Client: An arginine on one of the target's helices faces both a glutamate and another arginine from my nanobody. The target is an ANTAR domain-containing protein from Sphingomonadaceae, possibly just one domain of it.

The target sequence is: MNPDDDDRSMRRRELLDSLKITRTIFARAGDVARATKLELGIQMLLDQRVSDRMLDLLAQSAAIAARDAAELVPAERH

The starting nanobody is: EVQLVESGGGLVQPGGSLTLSCAASGSSISGYIMAWYRQAPGKKRELVAEITVGGRTDYMDSVKGRFTISRDNAKNSVYLQMNSLRAEDTAVYYCAAGDLDGRGYALFHWGQGTLVTVSS

This is the structural model for those sequences.
Amino acid sequence: MNPDDDDRSMRRRELLDSLKITRTIFARAGDVARATKLELGIQMLLDQRVSDRMLDLLAQSAAIAARDAAELVPAERH
Amino acid sequence: EVQLVESGGGLVQPGGSLTLSCAASGSSISGYIMAWYRQAPGKKRELVAEITVGGRTDYMDSVKGRFTISRDNAKNSVYLQMNSLRAEDTAVYYCAAGDLDGRGYALFHWGQGTLVTVSS
């Protein structure tokens, strides 16, 4: 099944995948607060079509979460 | 944490008007993207109208020209003026707030909803 839109549907799908990965990383690390915030963003994307501005807000959050998750694993040893 | 409470829903005839209010407490809404969503029976929740921090608005196509979102930061409130109401506007209407926290993580807050019924 093709998406309803080209780049917008692909962006939503990629964003959703990113949020799920980082939510899982934080949940496994015991960071309930960050995992919960990411879960809320996931549910927003699953439950309704959101505006481009809301997608931008979630994309900023996803980028921050990805950076934080990467730092969590290697930075713990220092 | 911000809490949102909607009011102003009710029964109205087609072609009628209603004003919905969303009163916020716990935090100022001045930094939030504010929106109205609605959910009709058996349907997914959908964005109706959105207003940015700077006051720019956006609307779903079916309500353009009939609905107006506005914010009053001094009263910590958001409004939805609904004119020329149609049966398909029947739904529970939810006020929503979106922001980033100090670390950049998305925050979303929802009210409990107010029912609008458009019926003769």

How do they fit together?

Consultant: All the structures and binding outcomes we discuss are computed, and none is measured. Numbering runs sequentially along each chain, without an antibody scheme.

That arginine is the target's R53, and it meets E50, T52 and R56 of the binder's CDR2 loop. In CDR3, the binder's Y105 lies against target residues including R34 and L38, while its F108 touches the target's M44, M54 and L58. CDR1 and the framework also contribute.

Client: What does E50I do to the starting design?

Consultant: It is predicted to weaken binding greatly. The CDR2 glutamate hydrogen-bonds to the target's S51 and rests against R53, whereas the isoleucine candidate cannot be placed reliably. A hydrocarbon side chain probably suits this polar patch poorly. The start remains the running best.

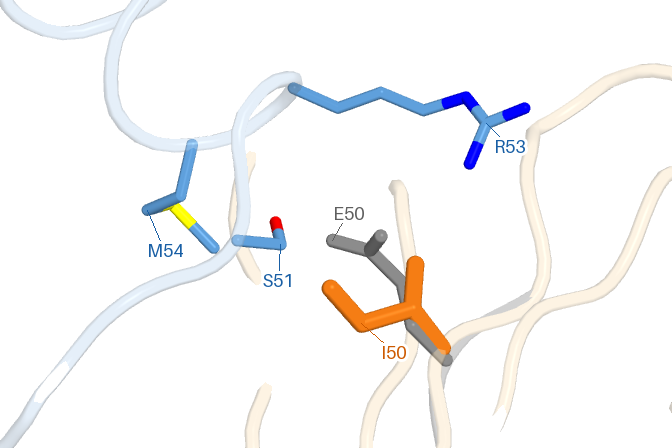
E50I is overlaid on the earlier pose near target S51, R53 and M54, with the old side chain gray, the new one orange and target residues blue. These views use one predicted model apiece and draw its polar contacts as dashes; the text goes by what most predictions agree on, which may be fewer bonds.

Client: What about R103K, in CDR3?

Consultant: That candidate is predicted to bind worse. The binder's arginine sits near the target's R34, another positive charge. Lysine keeps that charge, so it would hardly relieve any repulsion, but without a dependable pose the reason for the decline is unclear.

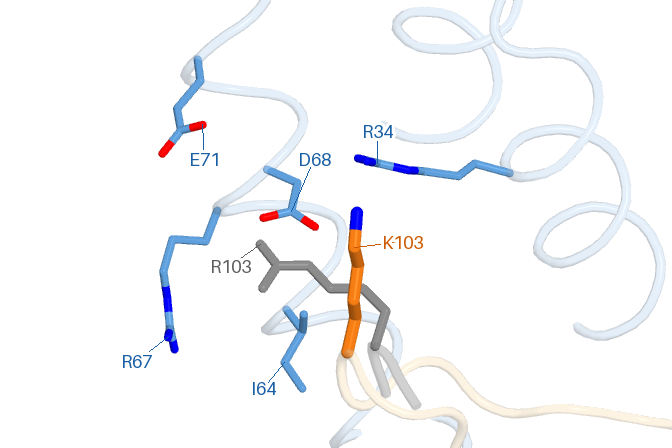
R103K is shown with target R34, I64, R67, D68 and E71.

Client: And T52W, in CDR2?

Consultant: It is predicted to be very damaging. Threonine lies against the target's R53, and with tryptophan no convincing arrangement emerges. The large ring system may simply lack room.

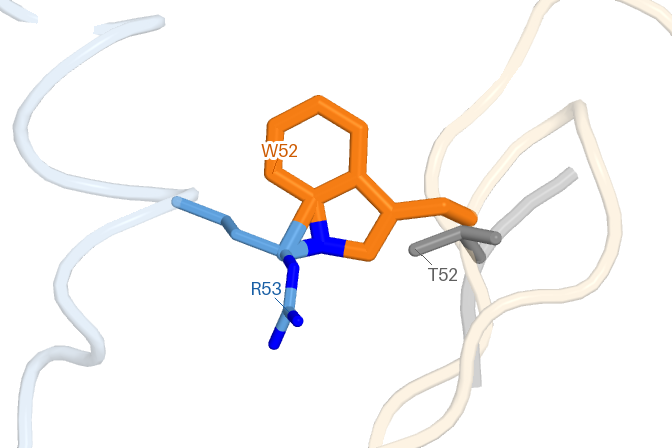
T52W appears beside target R53.

Client: How does the neighbouring mutation V53S fare?

Consultant: It is predicted to strengthen binding greatly, and becomes the running best. Neither valine nor serine at this CDR2 position keeps in steady touch with the target, although the binder's I33, in CDR1, gains contact with target M54. An indirect effect on loop shape is possible, but the contacts do not explain so large a gain.

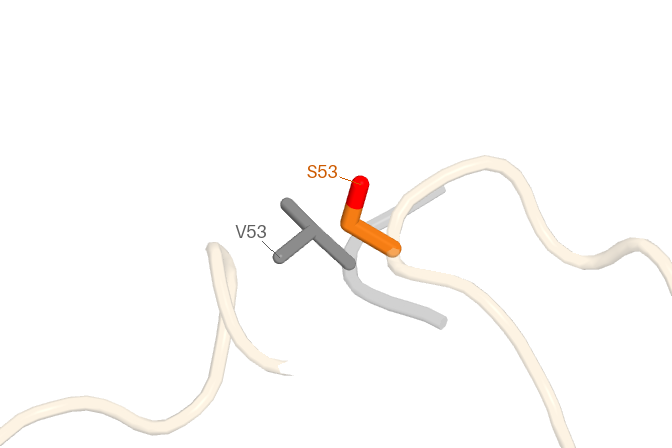
V53S is shown with no target residue near enough to draw.

Client: With V53S in place, what does G104Y do?

Consultant: Binding is predicted to be far worse. This CDR3 glycine only grazes the target's Q60, S61 and I64, and the tyrosine candidate has no trustworthy pose. The loop may need glycine's small size or backbone freedom to lie along the helix.

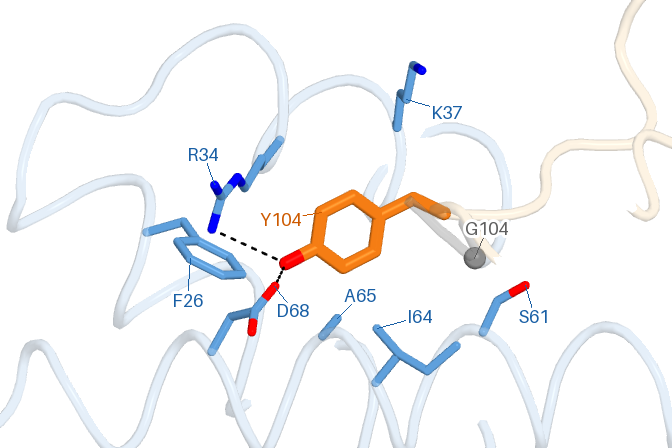
G104Y is drawn among target residues including R34, K37, S61 and I64.

Client: What happens with T52S?

Consultant: This mutation is predicted to be advantageous, and joins V53S in the running best. Serine keeps threonine's contact with target R53. Elsewhere, the binder's Y37 meets target M44, its R45 hydrogen-bonds to target Q48, and its F108 reaches target L57, which its I33 lets go. Dropping a methyl group while keeping the hydroxyl may let the nanobody settle more comfortably.

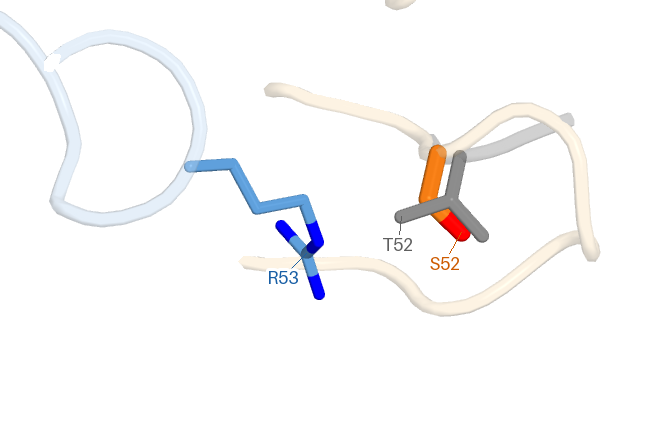
T52S is shown next to target R53.

Client: How about A106K, in CDR3?

Consultant: It is predicted to weaken binding severely. The alanine's backbone hydrogen-bonds to the target's S61, while the lysine candidate's placement is uncertain. Where the backbone comes so close, a long, charged side chain is probably hard to accommodate.

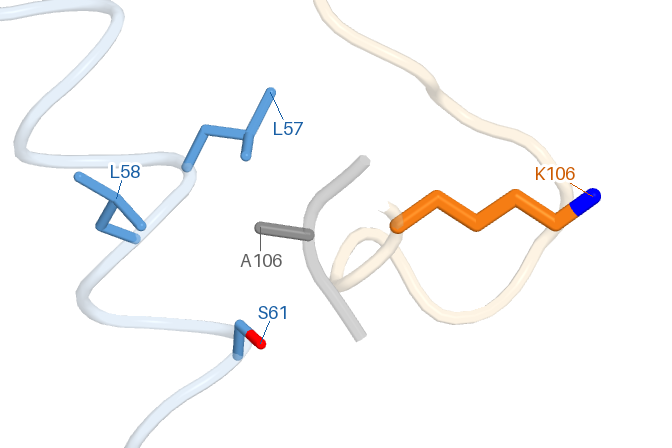
A106K is superimposed on the earlier pose beside target L57, L58 and S61.

Client: And G98T, in the same loop?

Consultant: It is predicted to be tolerated, with no real gain, so it is not kept. Threonine rests against the target's M54 and L57, which glycine only brushes. However, the binder's D58 loses a salt bridge to target R53, and its Y105 and F108 lose contact with target I64 and M54, respectively. These changes may cancel out.

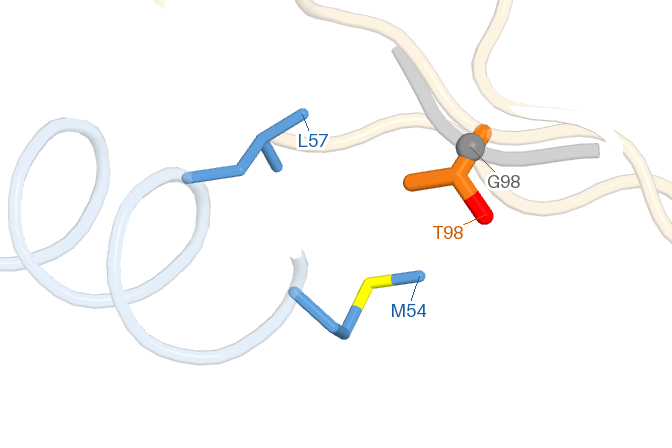
G98T appears with target M54 and L57.

Client: What does Y105M do?

Consultant: The candidate is predicted to bind much worse. The CDR3 tyrosine nestles against the target's R34, K37, L38, I64 and A65 and hydrogen-bonds to D68. Methionine keeps most of that packing, but loses I64 and the hydrogen bond. The binder's L100 also gains target S61, while its Y37 leaves target M44. I infer that a flexible hydrophobic chain cannot replace the ring and its hydroxyl.

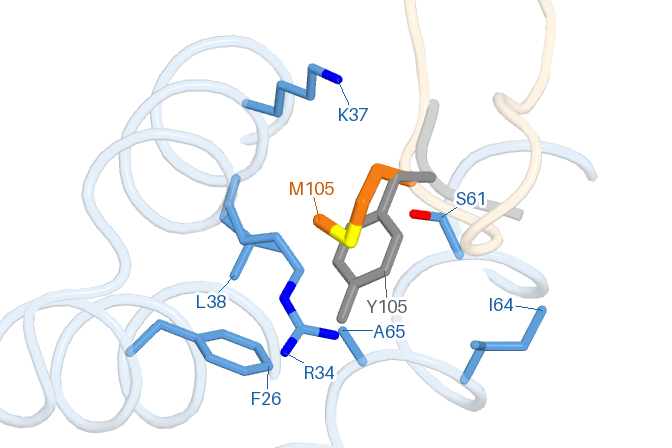
Y105M is shown among target residues including R34, K37, L38, I64 and A65.

Client: Back in CDR2, what about R56S?

Consultant: Predicted binding is about the same, and the running best stands. Serine removes a positive charge near the target's R53 and scarcely reaches that residue, while the binder's Y37 loses target M44. The pairing of like charges apparently costs little.

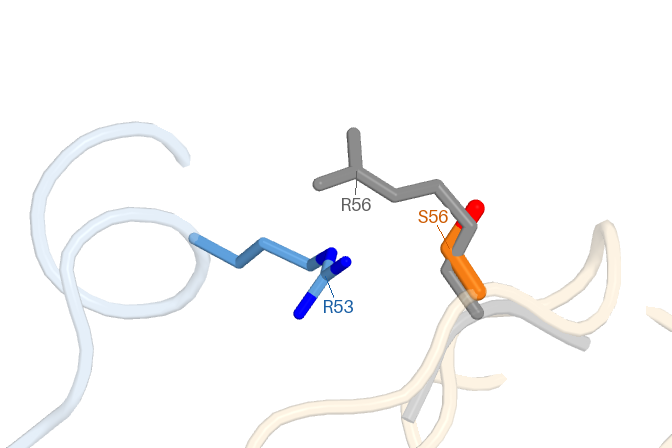
R56S is drawn beside target R53.

Client: How does Y105H compare with the running best?

Consultant: It is predicted to be highly damaging, and yields no reliable pose. Histidine is aromatic, but smaller and more polar than tyrosine. It probably cannot both cover the surface around target L38 and reach D68.

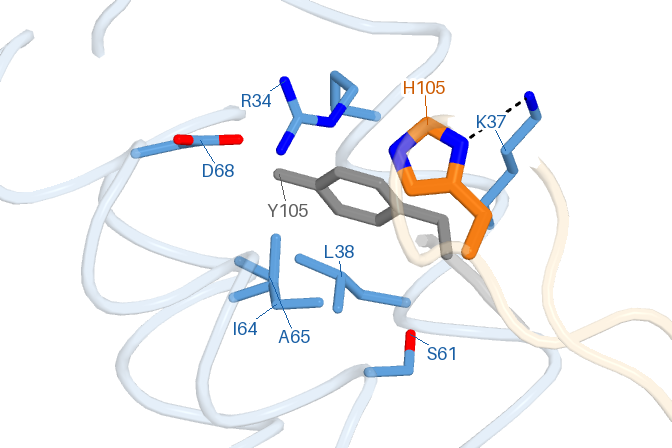
Y105H appears with target residues including R34, K37, L38 and D68.

Client: And S52Y?

Consultant: Far weaker binding is predicted. Serine fits against the target's R53, but the tyrosine candidate finds no well-defined position. As with tryptophan here, bulk is the likely problem.

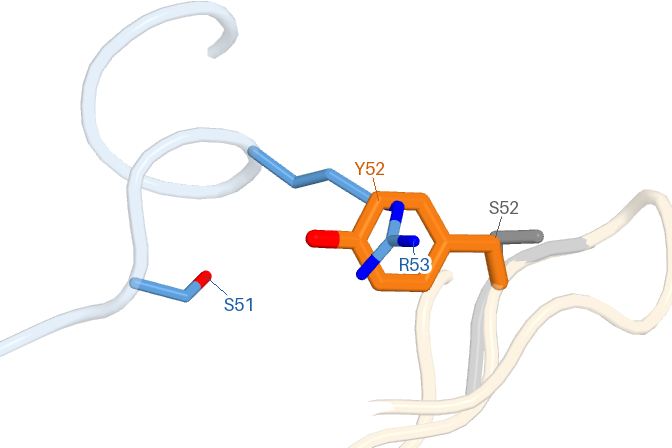
S52Y is laid onto the earlier pose near target S51 and R53.

Client: What is the outcome for Y105T?

Consultant: It is predicted to bind far worse. The complex is too uncertain to assign new contacts. Threonine has a hydroxyl, but presumably is too short to reproduce tyrosine's bond to target D68 or its broad packing.

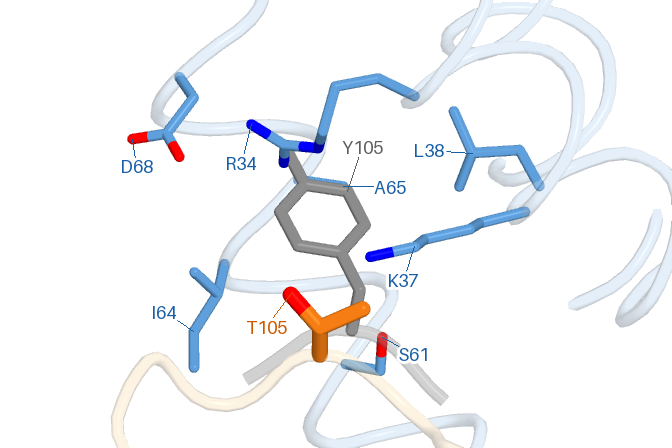
Y105T is shown with target residues including K37, L38, A65 and D68.

Client: What about R56Q?

Consultant: It is predicted to be tolerated without benefit, so arginine stays. Glutamine removes the like charge beside target R53 and makes only glancing contact there. Together with serine, it suggests that this binder position matters little.

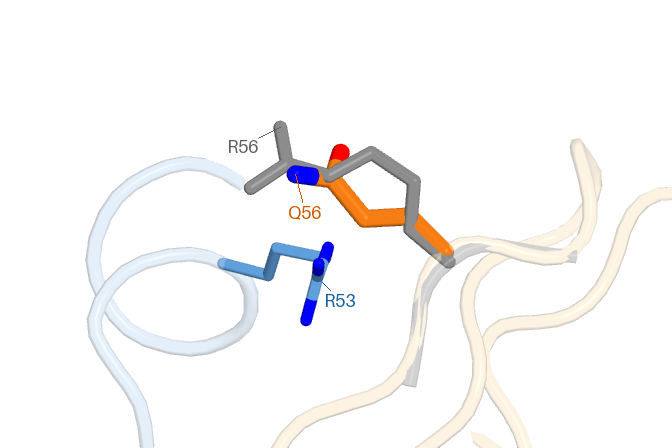
R56Q appears next to target R53.

Client: How does D99G, in CDR3, fare?

Consultant: It is predicted to strengthen binding, and enters the running best alongside V53S and T52S. Aspartate and glycine both merely skim the target's L57. The binder's I33 regains L57 as its F108 loses it, its Y37 leaves target M44, and its K44 loses a hydrogen bond to the backbone of target L46. These shifts do not explain the gain, though removing a charge or freeing the loop might.

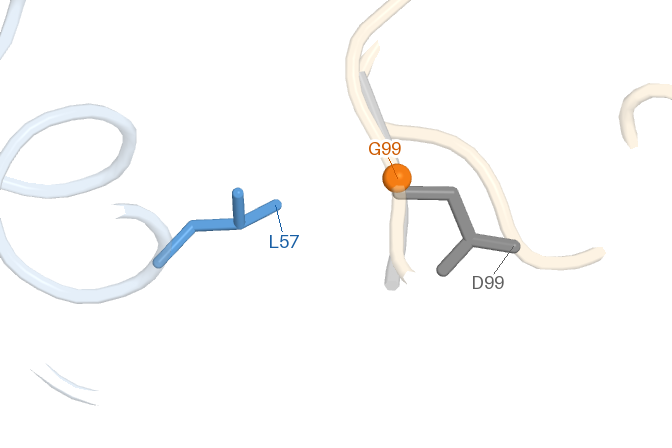
D99G is drawn with target L57.

Client: On that background, what does F108I do?

Consultant: Predicted binding is essentially unchanged, so phenylalanine stays. Its ring, in CDR3, covers the target's L40, G41, M44, M54 and L58, of which isoleucine keeps the methionines. The binder's Y37 regains target M44, its Y105 trades packing against target K37 for D68, and its G104 loses a backbone hydrogen bond to target S61. A smaller hydrophobic group seems adequate here.

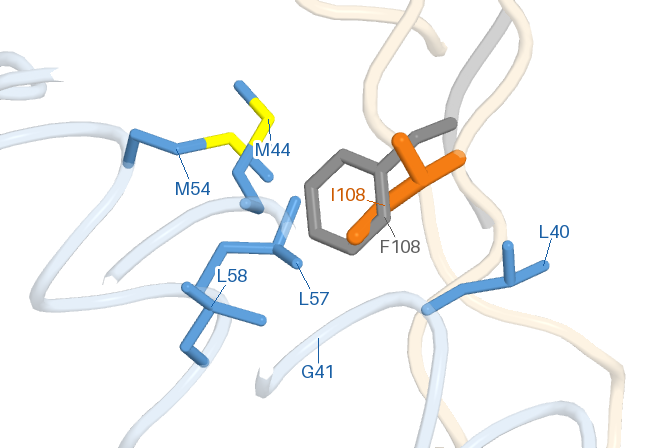
F108I is shown with target L40, G41, M44, M54, L57 and L58.

Client: And L107V, next door?

Consultant: It is predicted to be neutral, and is not carried forward. Leucine hardly reaches the target's K37, and valine makes no lasting contact, although the binder's Y37 picks up target M44. There seems to be little at stake in this side chain.

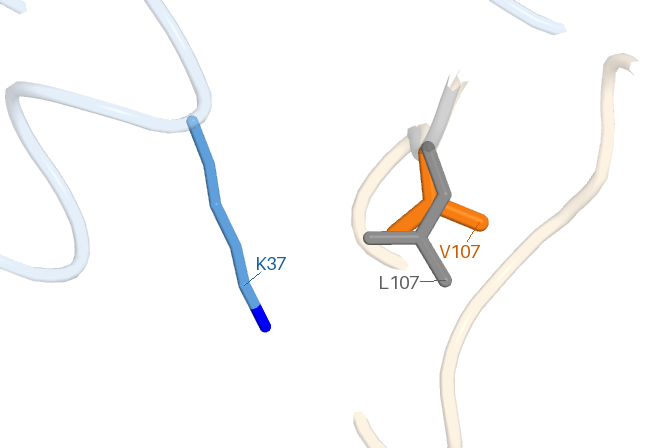
L107V appears with target K37.

Client: What happens with E50T?

Consultant: It is predicted to weaken binding sharply. In the running best, glutamate hydrogen-bonds to the target's S51 and forms a salt bridge with R53. Threonine only brushes them, and the binder's Y37 and F108 lose target Q48 and G41, respectively. Taken with isoleucine, this suggests that the site needs glutamate's reach and negative charge, beyond mere polarity.

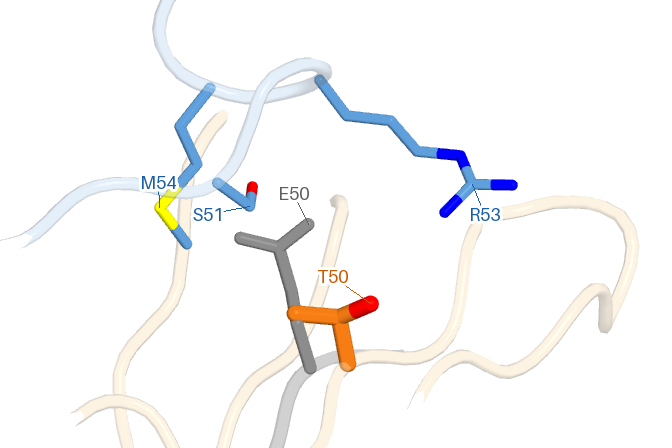
E50T is drawn beside target S51, R53 and M54.

Client: How about F108N?

Consultant: That candidate is predicted to bind much worse. Asparagine still touches the target's L40 and M44, but gives up G41, M54 and L58. In the binder's framework, R45 loses its hydrogen bond to target Q48, and W110 loses target M44. Since isoleucine is tolerated, the likely trouble is a polar amide on a greasy surface.

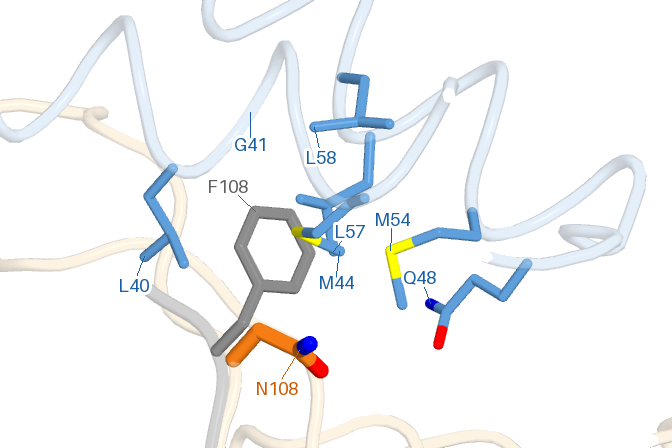
F108N is shown among target residues including L40, M44, Q48, M54 and L58.

Client: Which design comes out best overall?

Consultant: The one carrying T52S, V53S and D99G. It is predicted to bind far better than the start, and its interface is modelled with confidence.

Its sequence is: EVQLVESGGGLVQPGGSLTLSCAASGSSISGYIMAWYRQAPGKKRELVAEISSGGRTDYMDSVKGRFTISRDNAKNSVYLQMNSLRAEDTAVYYCAAGGLDGRGYALFHWGQGTLVTVSS

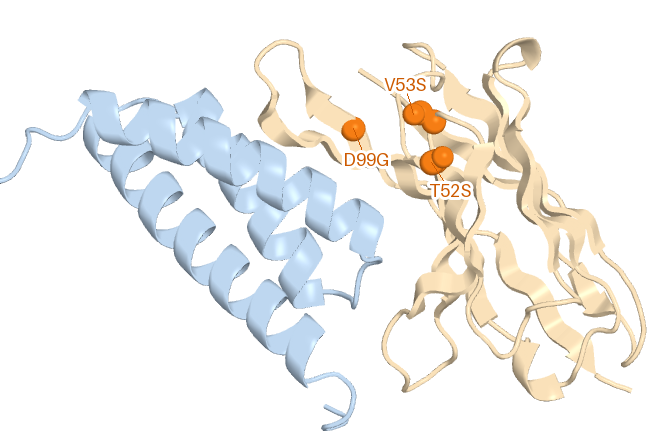
The whole final complex shows the target in pale blue and the binder in pale orange, with T52S, V53S and D99G marked by orange spheres.

Client: So what does this target want from a binder?

Consultant: The predictions favor an interface carried by binder positions 50, 105 and 108. Glutamate at 50 pairs with the target's S51 and R53. Tyrosine at 105 lies across target R34, K37, L38 and A65 and bonds to D68. A hydrophobic residue at 108, phenylalanine or isoleucine, covers target M44 and M54. Around these, the binder's D58 and D101 form salt bridges with target R53 and K37, though no candidate tests them.

The predictions also favor small residues nearby in the binder: serine at 52 and 53, glycine at 99 and 104, and alanine at 106. Positions 56, 98 and 107 accept the mutations tried, without benefit. They argue against large rings at 52 or 104, lysine at 103 or 106, a polar amide at 108, and giving up either the glutamate at 50 or the tyrosine at 105.